The target is a GST-like protein from Alphaproteobacteria, and the binder is a nanobody, numbered sequentially along its chain.

Target: MIELYTWKTANCQKVNIALCEIGLPFRVHPIDLTRGEQKSADHLARNPNGKVPVVTDTETGITLFESGAILLYLANKARCLMPEGDAQKWRAIQWIFWQMAGLGPNAAQVIHFSNAPDGGEEALTRFRGELERLFGVLERELTGKSYLVEDYSMADISIWPWVSRFRRVGLELYDYPEIKRWYLAIADRPGVVDGVRLLQPEAEIAKP

Starting binder: EVQLVESGGGLVQAGGSLRLSCVASGITLSNAIMAWYRQPPGNERDWVATINRERTYYADSVKGRFTVSRDNAKNTLYLQMNSLEPEDTATYYCWDQVRLIWGQGTLVTVSS

A model of the two together, with the target as the first chain:
């Protein structure tokens, strides 16, 4: 049994979507970030970093945090959503790390400094500039491809929830036609709709 | 409103078979991740089986004896239970794994 400790964040949506795409048996444990539940003693015992998502696999006794590590674990357990060939597997892994180290953190800083009451304009300019560069990298990579690494994989699932925040980061997908095509194709997947609506049954996917 | 209604429970002798049904309304089962759980008397609900599209998963205690399936035309989930044992005595629940919705349950009693 997969015990999923999750919320509504982009990083949680990676794992929510992955589980809904795979259909492994799972139980949902909401960790309400608005109530600080990620800082509870029980949650800190599962994740010393005090964040979400977290997964416990009761079959293996393994508890994991870091959304990218969780995606790799689930793909290995279910034997799907990762390429089988070594070269393509490592390309999918590099895109997951690219998202976790670059895309996600820069998008989060843009959102943060966009809401800063007392300035942060230099910081916002820096992070938005890097975020635009990263969207350009993604745009070029998707040219002539349906998905990042041949077939739909955890690489796409890692990136898509952060791209879905395009309005919150002040970007327009019409400036990135390959990203827009890829985004809309993934948005139509039943597992993606279900994953987005986990804990949010009326949620709508943003339309570019 | 989503509703799940189980039926087909009853009394059966050890070694017997039983087929449970779960009729869904308010959702289309072909796109749903559906599961069976059971609650033995005085115990917690235990996971039994899950079905997602073409994939099925089973608890170790029921592998090879139980089969989960669905009929999309009837919007109905099934649990075929063979080689029943007294330890299979429980109330069986249908579960929508994403919407977090339980059925009312159906009692299965396996006599020795």
């Amino acid at each position: 049994m997969i015990e999923l400790y999750t919320w509504k964040t982009a990083n949680c949506q990676k794992v929510n979507i992955a589980l809904c795409e795979i259909g492994l048996p799972f139980r949902v444990h909401p960790i309400d970030l608005t109530r600080g539940e990620q800082k509870s003693a029980d949650h800190l015992a599962r994740n010393p970093n005090g964040k979400v998502p977290v997964v416990t696999d009761t079959e293996t006794g393994i508890t994991l945090f870091e959304s990218g590590a969780i995606l790799l674990y689930l793909a290995n357990k279910a034997r799907c959503l990762m390429p089988e060939g070594d070269a393509q597997k490592w390309r999918a892994i590099q895109w997951i790390f690219w998202q976790m180290a670059g895309l996600g953190p820069n998008a989060a800083q843009v959102i943060h400094f966009s809401n800063a009451p007392d300035g942060g304009e230099e910081a916002l300019t820096r992070f938005r500039g890097e975020l635009e560069r990263l969207f350009g990298v993604l745009e070029r990579e998707l040219t002539g491809k349906s998905y990042l690494v041949e077939d739909y994989s955890m690489a796409d699932i890692s990136i898509w929830p952060w791209v879905s925040r395009f309005r919150r980061v002040g970007l327009e997908l019409y400036d990135y036609p390959e990203i827009k095509r890829w985004y809309l194709a993934i948005a139509d997947r039943p597992g993606v709709v279900d994953g987005v609506r986990l804990l949010q049954p009326e949620a709508e996917i943003a339309k570019p | 409103e989503v509703q799940l209604v189980e039926s087909g429970g009853g009394l059966v002798q050890a070694g017997g078979s039983l087929r449970l049904s779960c009729v869904a309304s308010g959702i289309t089962l072909s796109n749903a991740i559906m599961a069976w759980y059971r609650q033995p008397p005085g115990n917690e609900r235990d996971w039994v089986a899950t079905i997602n599209r073409e994939r099925t998963y089973y608890a170790d205690s029921v592998k090879g004896r139980f089969t989960v399936s669905r009929d999309n035309a009837k919007n109905t989930l099934y649990l075929q239970m063979n080689s029943l044992e007294p330890e299979d005595t429980a109330t069986y629940y249908c579960w929508d794994q994403v919407r977090l919705i339980w059925g009312q349950g159906t009692l299965v009693t396996v006599s020795s």

The site spans the target's Cys20 to Val28, running from helix through loop into strand, and a mostly helical patch from Arg189 to Leu199. Nothing here is measured in a lab: structures and outcomes alike come from a prediction model. Each mutant is compared with the working design, the best so far.

## Positions 31 and 57

How do Asn31 to Arg and Tyr57 to Phe together change affinity? They are predicted to lower it. In CDR1, Asn31 grazes the target's Asp194; in CDR2, Tyr57 rests on its Gly23, Leu24 and Pro25. The mutant cannot be placed reliably, and neither substitution can be singled out.

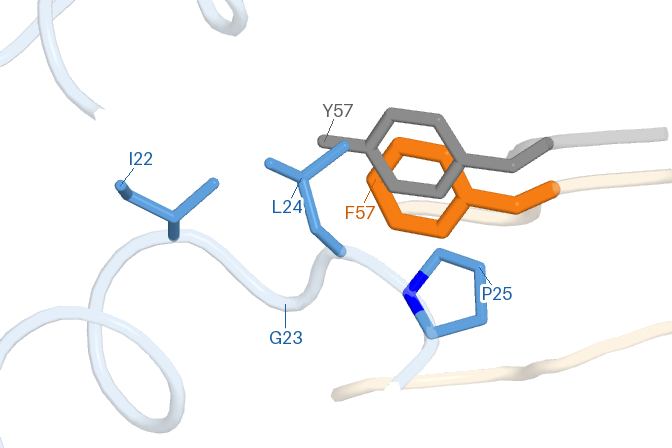
Tyr57 to Phe near the target's Gly23 to Pro25, with the old side chain gray, the new orange and the target blue. Here and below, any dashes link polar atoms that lie close in one sampled model; the text follows the consensus of the predictions, so the two can differ.

## Positions 52 and 57

Would a colleague be right that Asn52 to Tyr with Tyr57 to Ser weakens binding? Yes, greatly, by prediction. Both original CDR2 residues touch the target's Gly23. Added bulk at 52 or the missing ring at 57 could be responsible, but the mutant's position is uncertain.

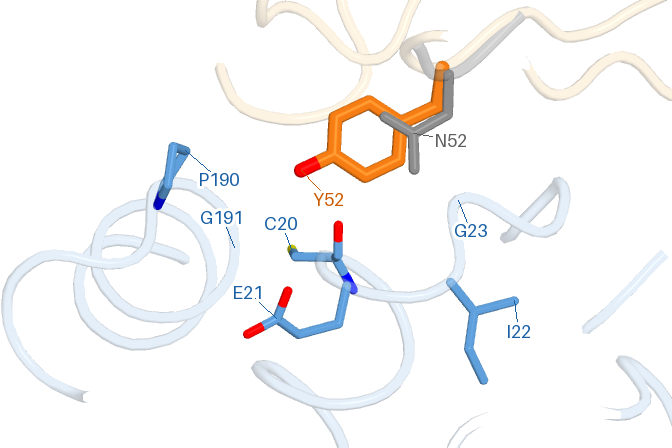
Asn52 to Tyr, overlaid on the earlier pose, near the target's Cys20 to Gly23.

## Position 97

Does Gln97 to Val give a tighter or looser binder? Looser, the model suggests. This CDR3 glutamine hydrogen-bonds to the target's Leu24 backbone and lies against Phe26. Valine's side chain cannot hydrogen-bond, which may explain why no dependable pose emerges.

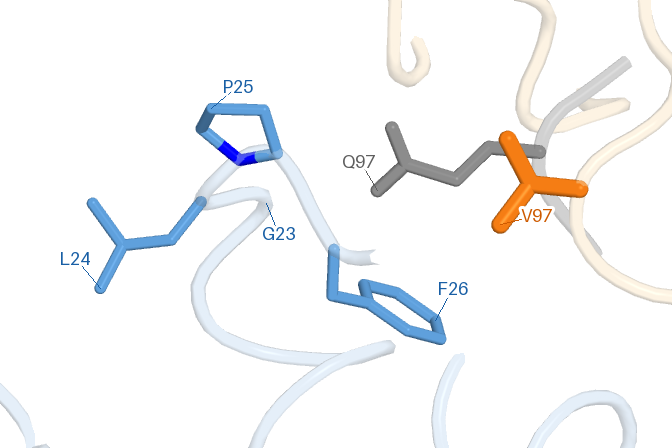
Gln97 to Val beside the target's Leu24 and Phe26.

## Position 98

Which way does Val98 to Leu push binding? Sharply downward, in the prediction. In CDR3, Val98 sits against the target's Asp194. The mutant's placement is doubtful; perhaps the longer leucine fits poorly against that helix.

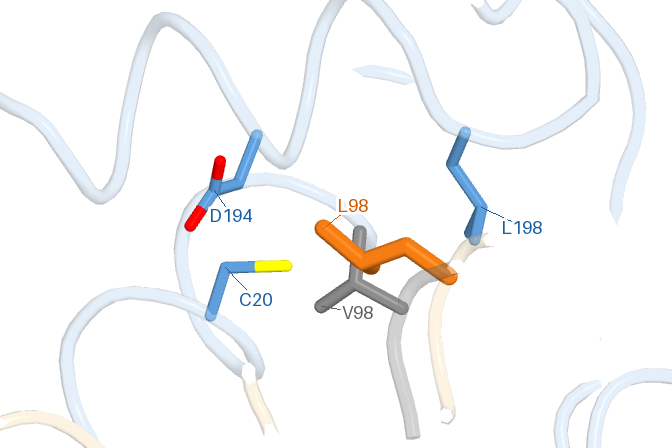
Val98 to Leu near the target's Asp194 and Leu198.

## Position 53

How does Arg53 to Tyr change affinity? It is predicted to raise it greatly. The CDR2 arginine only brushes the target, whereas tyrosine lies against the target's Pro190 and Gly191 and hydrogen-bonds to Asp194 and the Pro190 backbone. A flat ring with a polar tip seems to suit this exposed helix start. The binder's Gln97 also shifts its backbone bond from the target's Leu24 to Phe26. Tyr53 joins the working design.

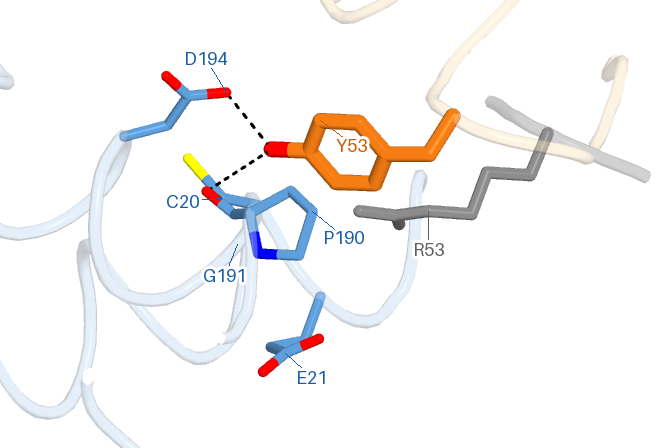
Arg53 to Tyr beside the target's Pro190, Gly191 and Asp194.

## Position 53 again

Is it true that Tyr53 to Glu weakens binding? Yes, the predicted loss is large. Glutamate keeps no steady contact, giving up the ring's packing and hydrogen bonds, and the target's acidic Glu21 and Asp194 may repel it. New contacts elsewhere, including the binder's Tyr37 on the target's Arg27, do not compensate.

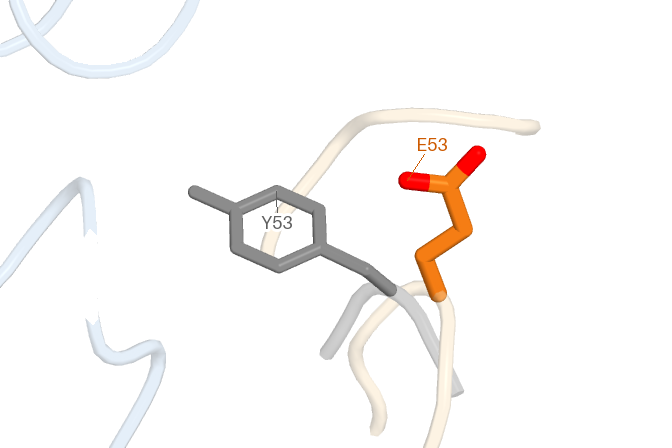
Tyr53 to Glu, with the old binder overlaid on the new pose and no target residue close enough to draw.

## Position 98 again

Is the Val98 to Pro mutant tighter or looser? Much looser, as modelled, with no trustworthy pose. Proline constrains the backbone and removes its amide hydrogen, possibly distorting CDR3 where valine meets the target's Asp194.

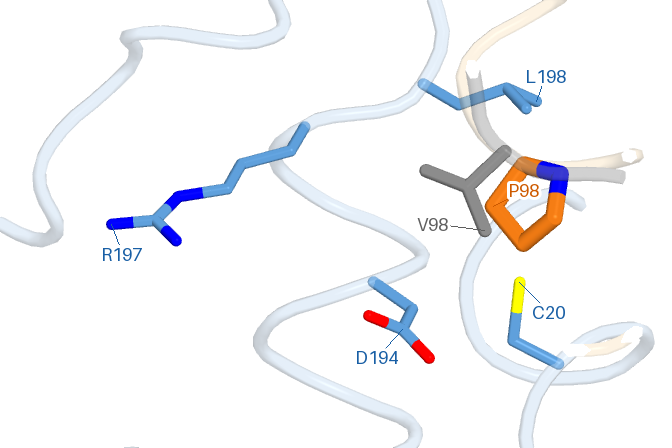
Val98 to Pro near the target's Asp194, Arg197 and Leu198.

## Position 100

In which direction does Leu100 to Gln move binding? Far downward, by prediction. Both side chains reach from CDR3 to the target's Val28, so the contacts alone do not explain this. A polar amide is presumably a poorer partner for that nonpolar residue.

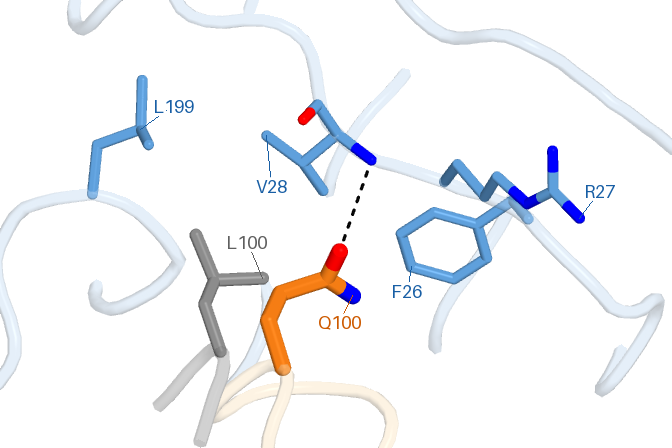
Leu100 to Gln beside the target's Val28 and Leu199.

## Positions 53 and 57

What do Tyr53 to Met and Tyr57 to Ile do to affinity? They are expected to lower it greatly. Tyr53 grips the target's Pro190 patch, while Tyr57 now bonds to its Ile22 backbone and touches Gly23. Both replacements lack a ring and a hydroxyl, so either could explain the mutant's uncertain placement.

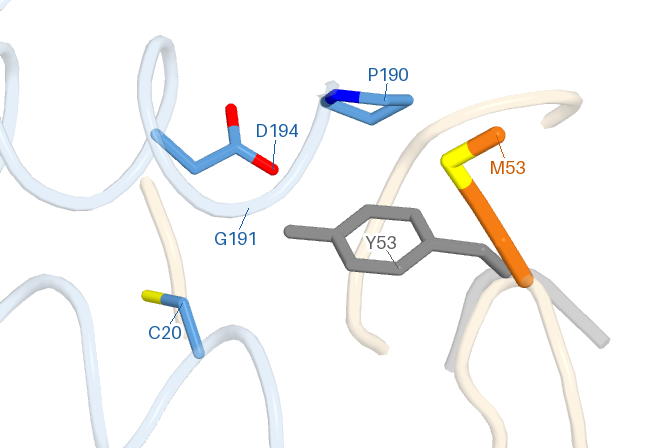
Tyr53 to Met, overlaid on the earlier pose, near the target's Pro190 and Asp194.

## Position 50

Should we believe that Thr50 to Arg weakens binding? The prediction says yes, by a wide margin. This CDR2 threonine now just skims the target's Gly23 and Pro25. No convincing pose is found, perhaps because a long, charged side chain has no room there.

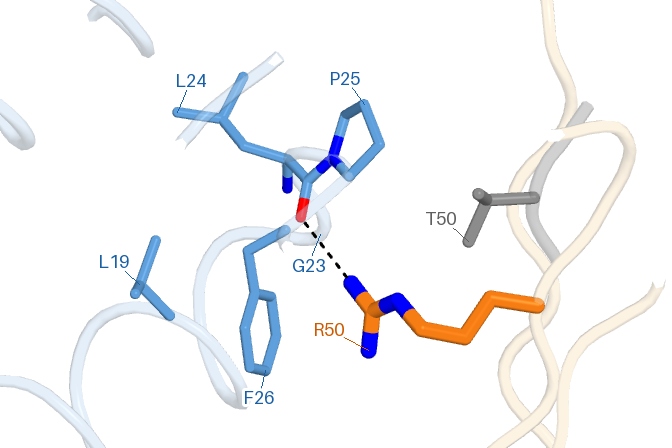
Thr50 to Arg near the target's Gly23 and Pro25.

## Position 100 again

Does Leu100 to Arg tighten or loosen binding? It is predicted to loosen it greatly. Arginine leaves the target's Val28 for Pro30. Like the glutamine result, this suggests that the spot prefers a nonpolar side chain.

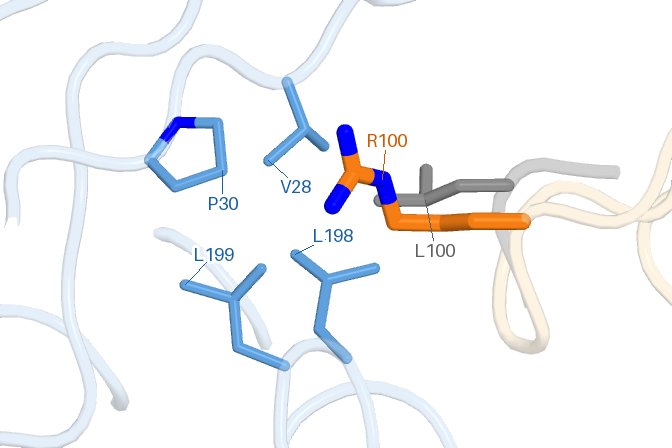
Leu100 to Arg near the target's Val28 and Pro30.

## Positions 31 and 57 again

Which way do Asn31 to Thr and Tyr57 to His push binding? Upward, according to the model. Thr31 grazes the target's Asp194 as asparagine did, and His57 preserves tyrosine's bond to the Ile22 backbone and its contact with Gly23. These unchanged contacts do not explain the gain, and neither substitution can take sole credit. Both enter the working design.

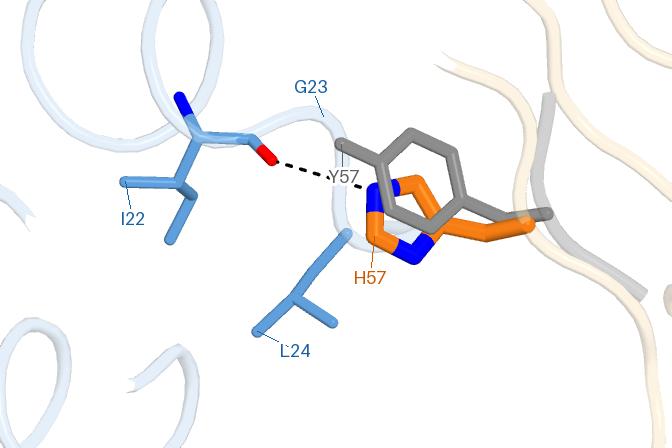
Tyr57 to His beside the target's Ile22, Gly23 and Leu24.

## Back to position 98

How does Val98 to Gly affect affinity? A steep fall is predicted, and the pose is unreliable. Glycine has no side chain to meet the target's Asp194 and Leu198, which valine now touches. Alongside leucine and proline, this points to a need for valine's compact, branched shape.

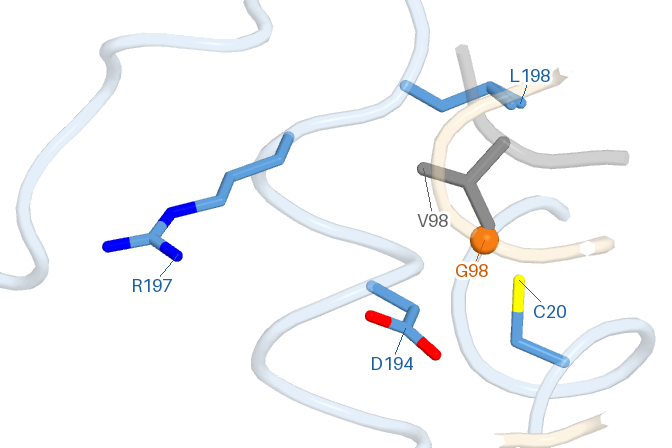
Val98 to Gly near the target's Asp194 and Leu198.

## Position 55

Is a colleague right to expect weaker binding from Arg55 to Tyr? Yes, much weaker in the model. Both residues make only glancing contact from CDR2 with the target's Glu21 and Ile22, and a faint touch on Cys80 disappears. That explains little, though losing a positive charge near Glu21 may matter.

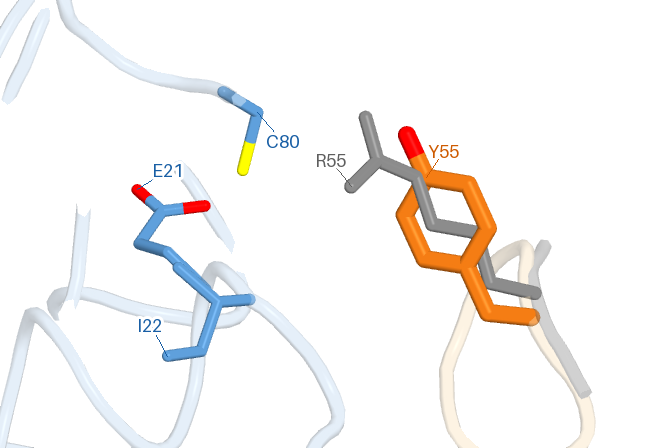
Arg55 to Tyr near the target's Glu21, Ile22 and Cys80.

## Positions 53 and 55

Is the mutant with Tyr53 to Arg and Arg55 to His tighter or looser? Far looser, by prediction. Yet Arg53 forms a salt bridge with the target's Asp194 and bonds to its Cys20 and Pro190 backbones, while His55 settles on Gly23. The binder's Asn52 loses its bond to the target's Glu21 backbone. Earlier mutants suggest that either substitution could be costly, however attractive the new contacts look.

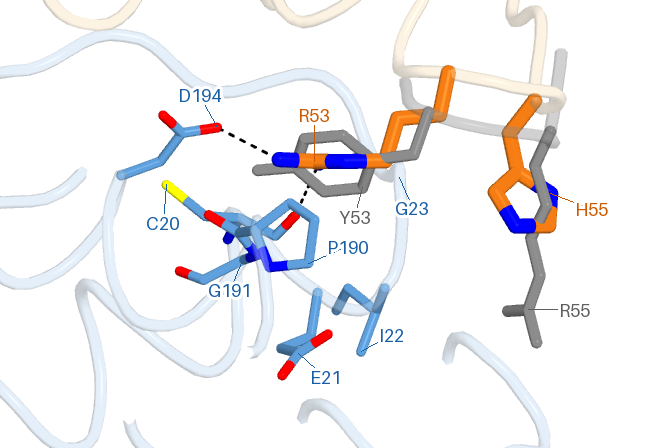
Tyr53 to Arg and Arg55 to His near the target's Glu21, Gly23, Pro190 and Asp194.

## Position 33

In which direction does Ile33 to Leu move binding? Upward, as computed. Either CDR1 residue lies against the target's Cys20, but with leucine the binder's Thr31 reaches the target's Pro190, and Tyr53 bonds to the target's Glu21 and Arg189. Contacts with the target's Met1, Gly23 and Gly191 are lost. The different branching may let neighboring loops seat better. Leu33 is carried forward.

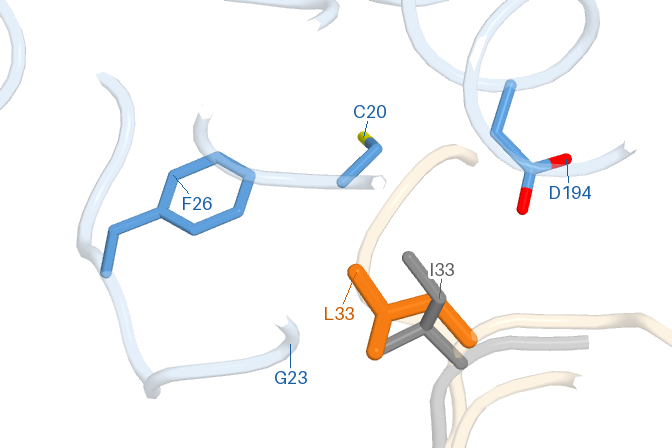
Ile33 to Leu beside the target's Cys20 and Phe26.

## Position 33 again

What does Leu33 to Arg do to affinity? It is expected to reduce it greatly, leaving no credible pose. Burying a long, charged side chain where leucine meets the target's Cys20 is probably unfavorable.

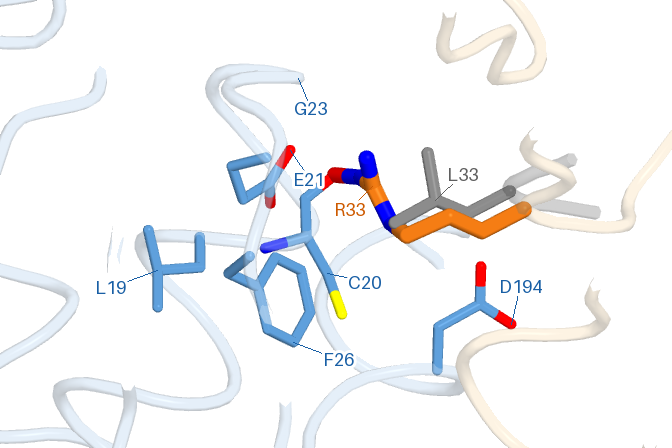
Leu33 to Arg near the target's Cys20 and Phe26.

## Positions 52 and 97

Is it true that Asn52 to Phe with Gln97 to Tyr weakens binding? Yes, the predicted drop is large and the placement unclear. Asn52 bonds to the target's Cys20 and Glu21 backbones, and Gln97 to its Phe26 backbone. Bulky rings probably cannot reproduce these bonds, though the two effects cannot be separated.

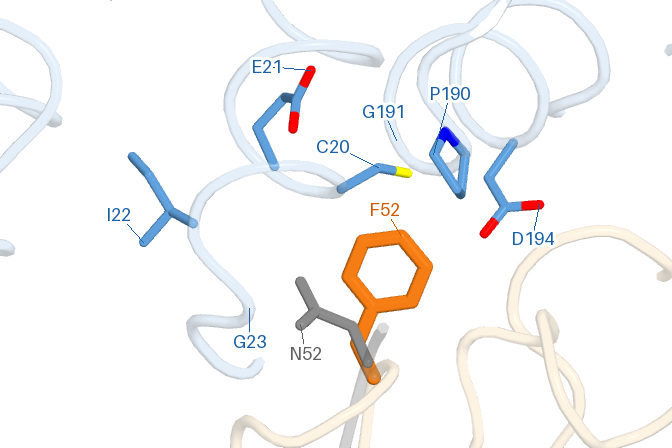
Asn52 to Phe near the target's Cys20, Glu21 and Gly23.

## What the target wants

The best design carries Thr31, Leu33, Tyr53 and His57. It has a confidently modelled interface and is predicted to bind far better than the starting binder.

Final binder: EVQLVESGGGLVQAGGSLRLSCVASGITLSTALMAWYRQPPGNERDWVATINYERTHYADSVKGRFTVSRDNAKNTLYLQMNSLEPEDTATYYCWDQVRLIWGQGTLVTVSS

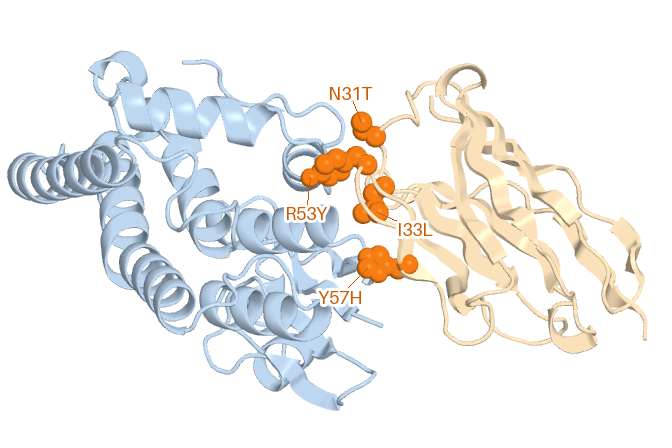
The final complex, with the target pale blue, the binder pale orange and the substituted side chains as orange spheres.

The predictions favor tyrosine at binder position 53, the clearest gain, packed against the target's Pro190 with polar partners nearby. They favor well-fitted nonpolar side chains on the binder: Leu33 at the target's Cys20, Val98 at Asp194 and Arg197, and Leu100 at Val28. The target's exposed backbone from Cys20 to Phe26 appears to want hydrogen-bonding partners, supplied by the binder's Asn52, Arg55, His57 and Gln97, although positions 52 and 57, like 31, are changed only in pairs.

On the binder, the predictions discourage arginine at 33 or 50, polar residues at 100, glutamate at 53, valine at 97, and every replacement tried at 55 or 98.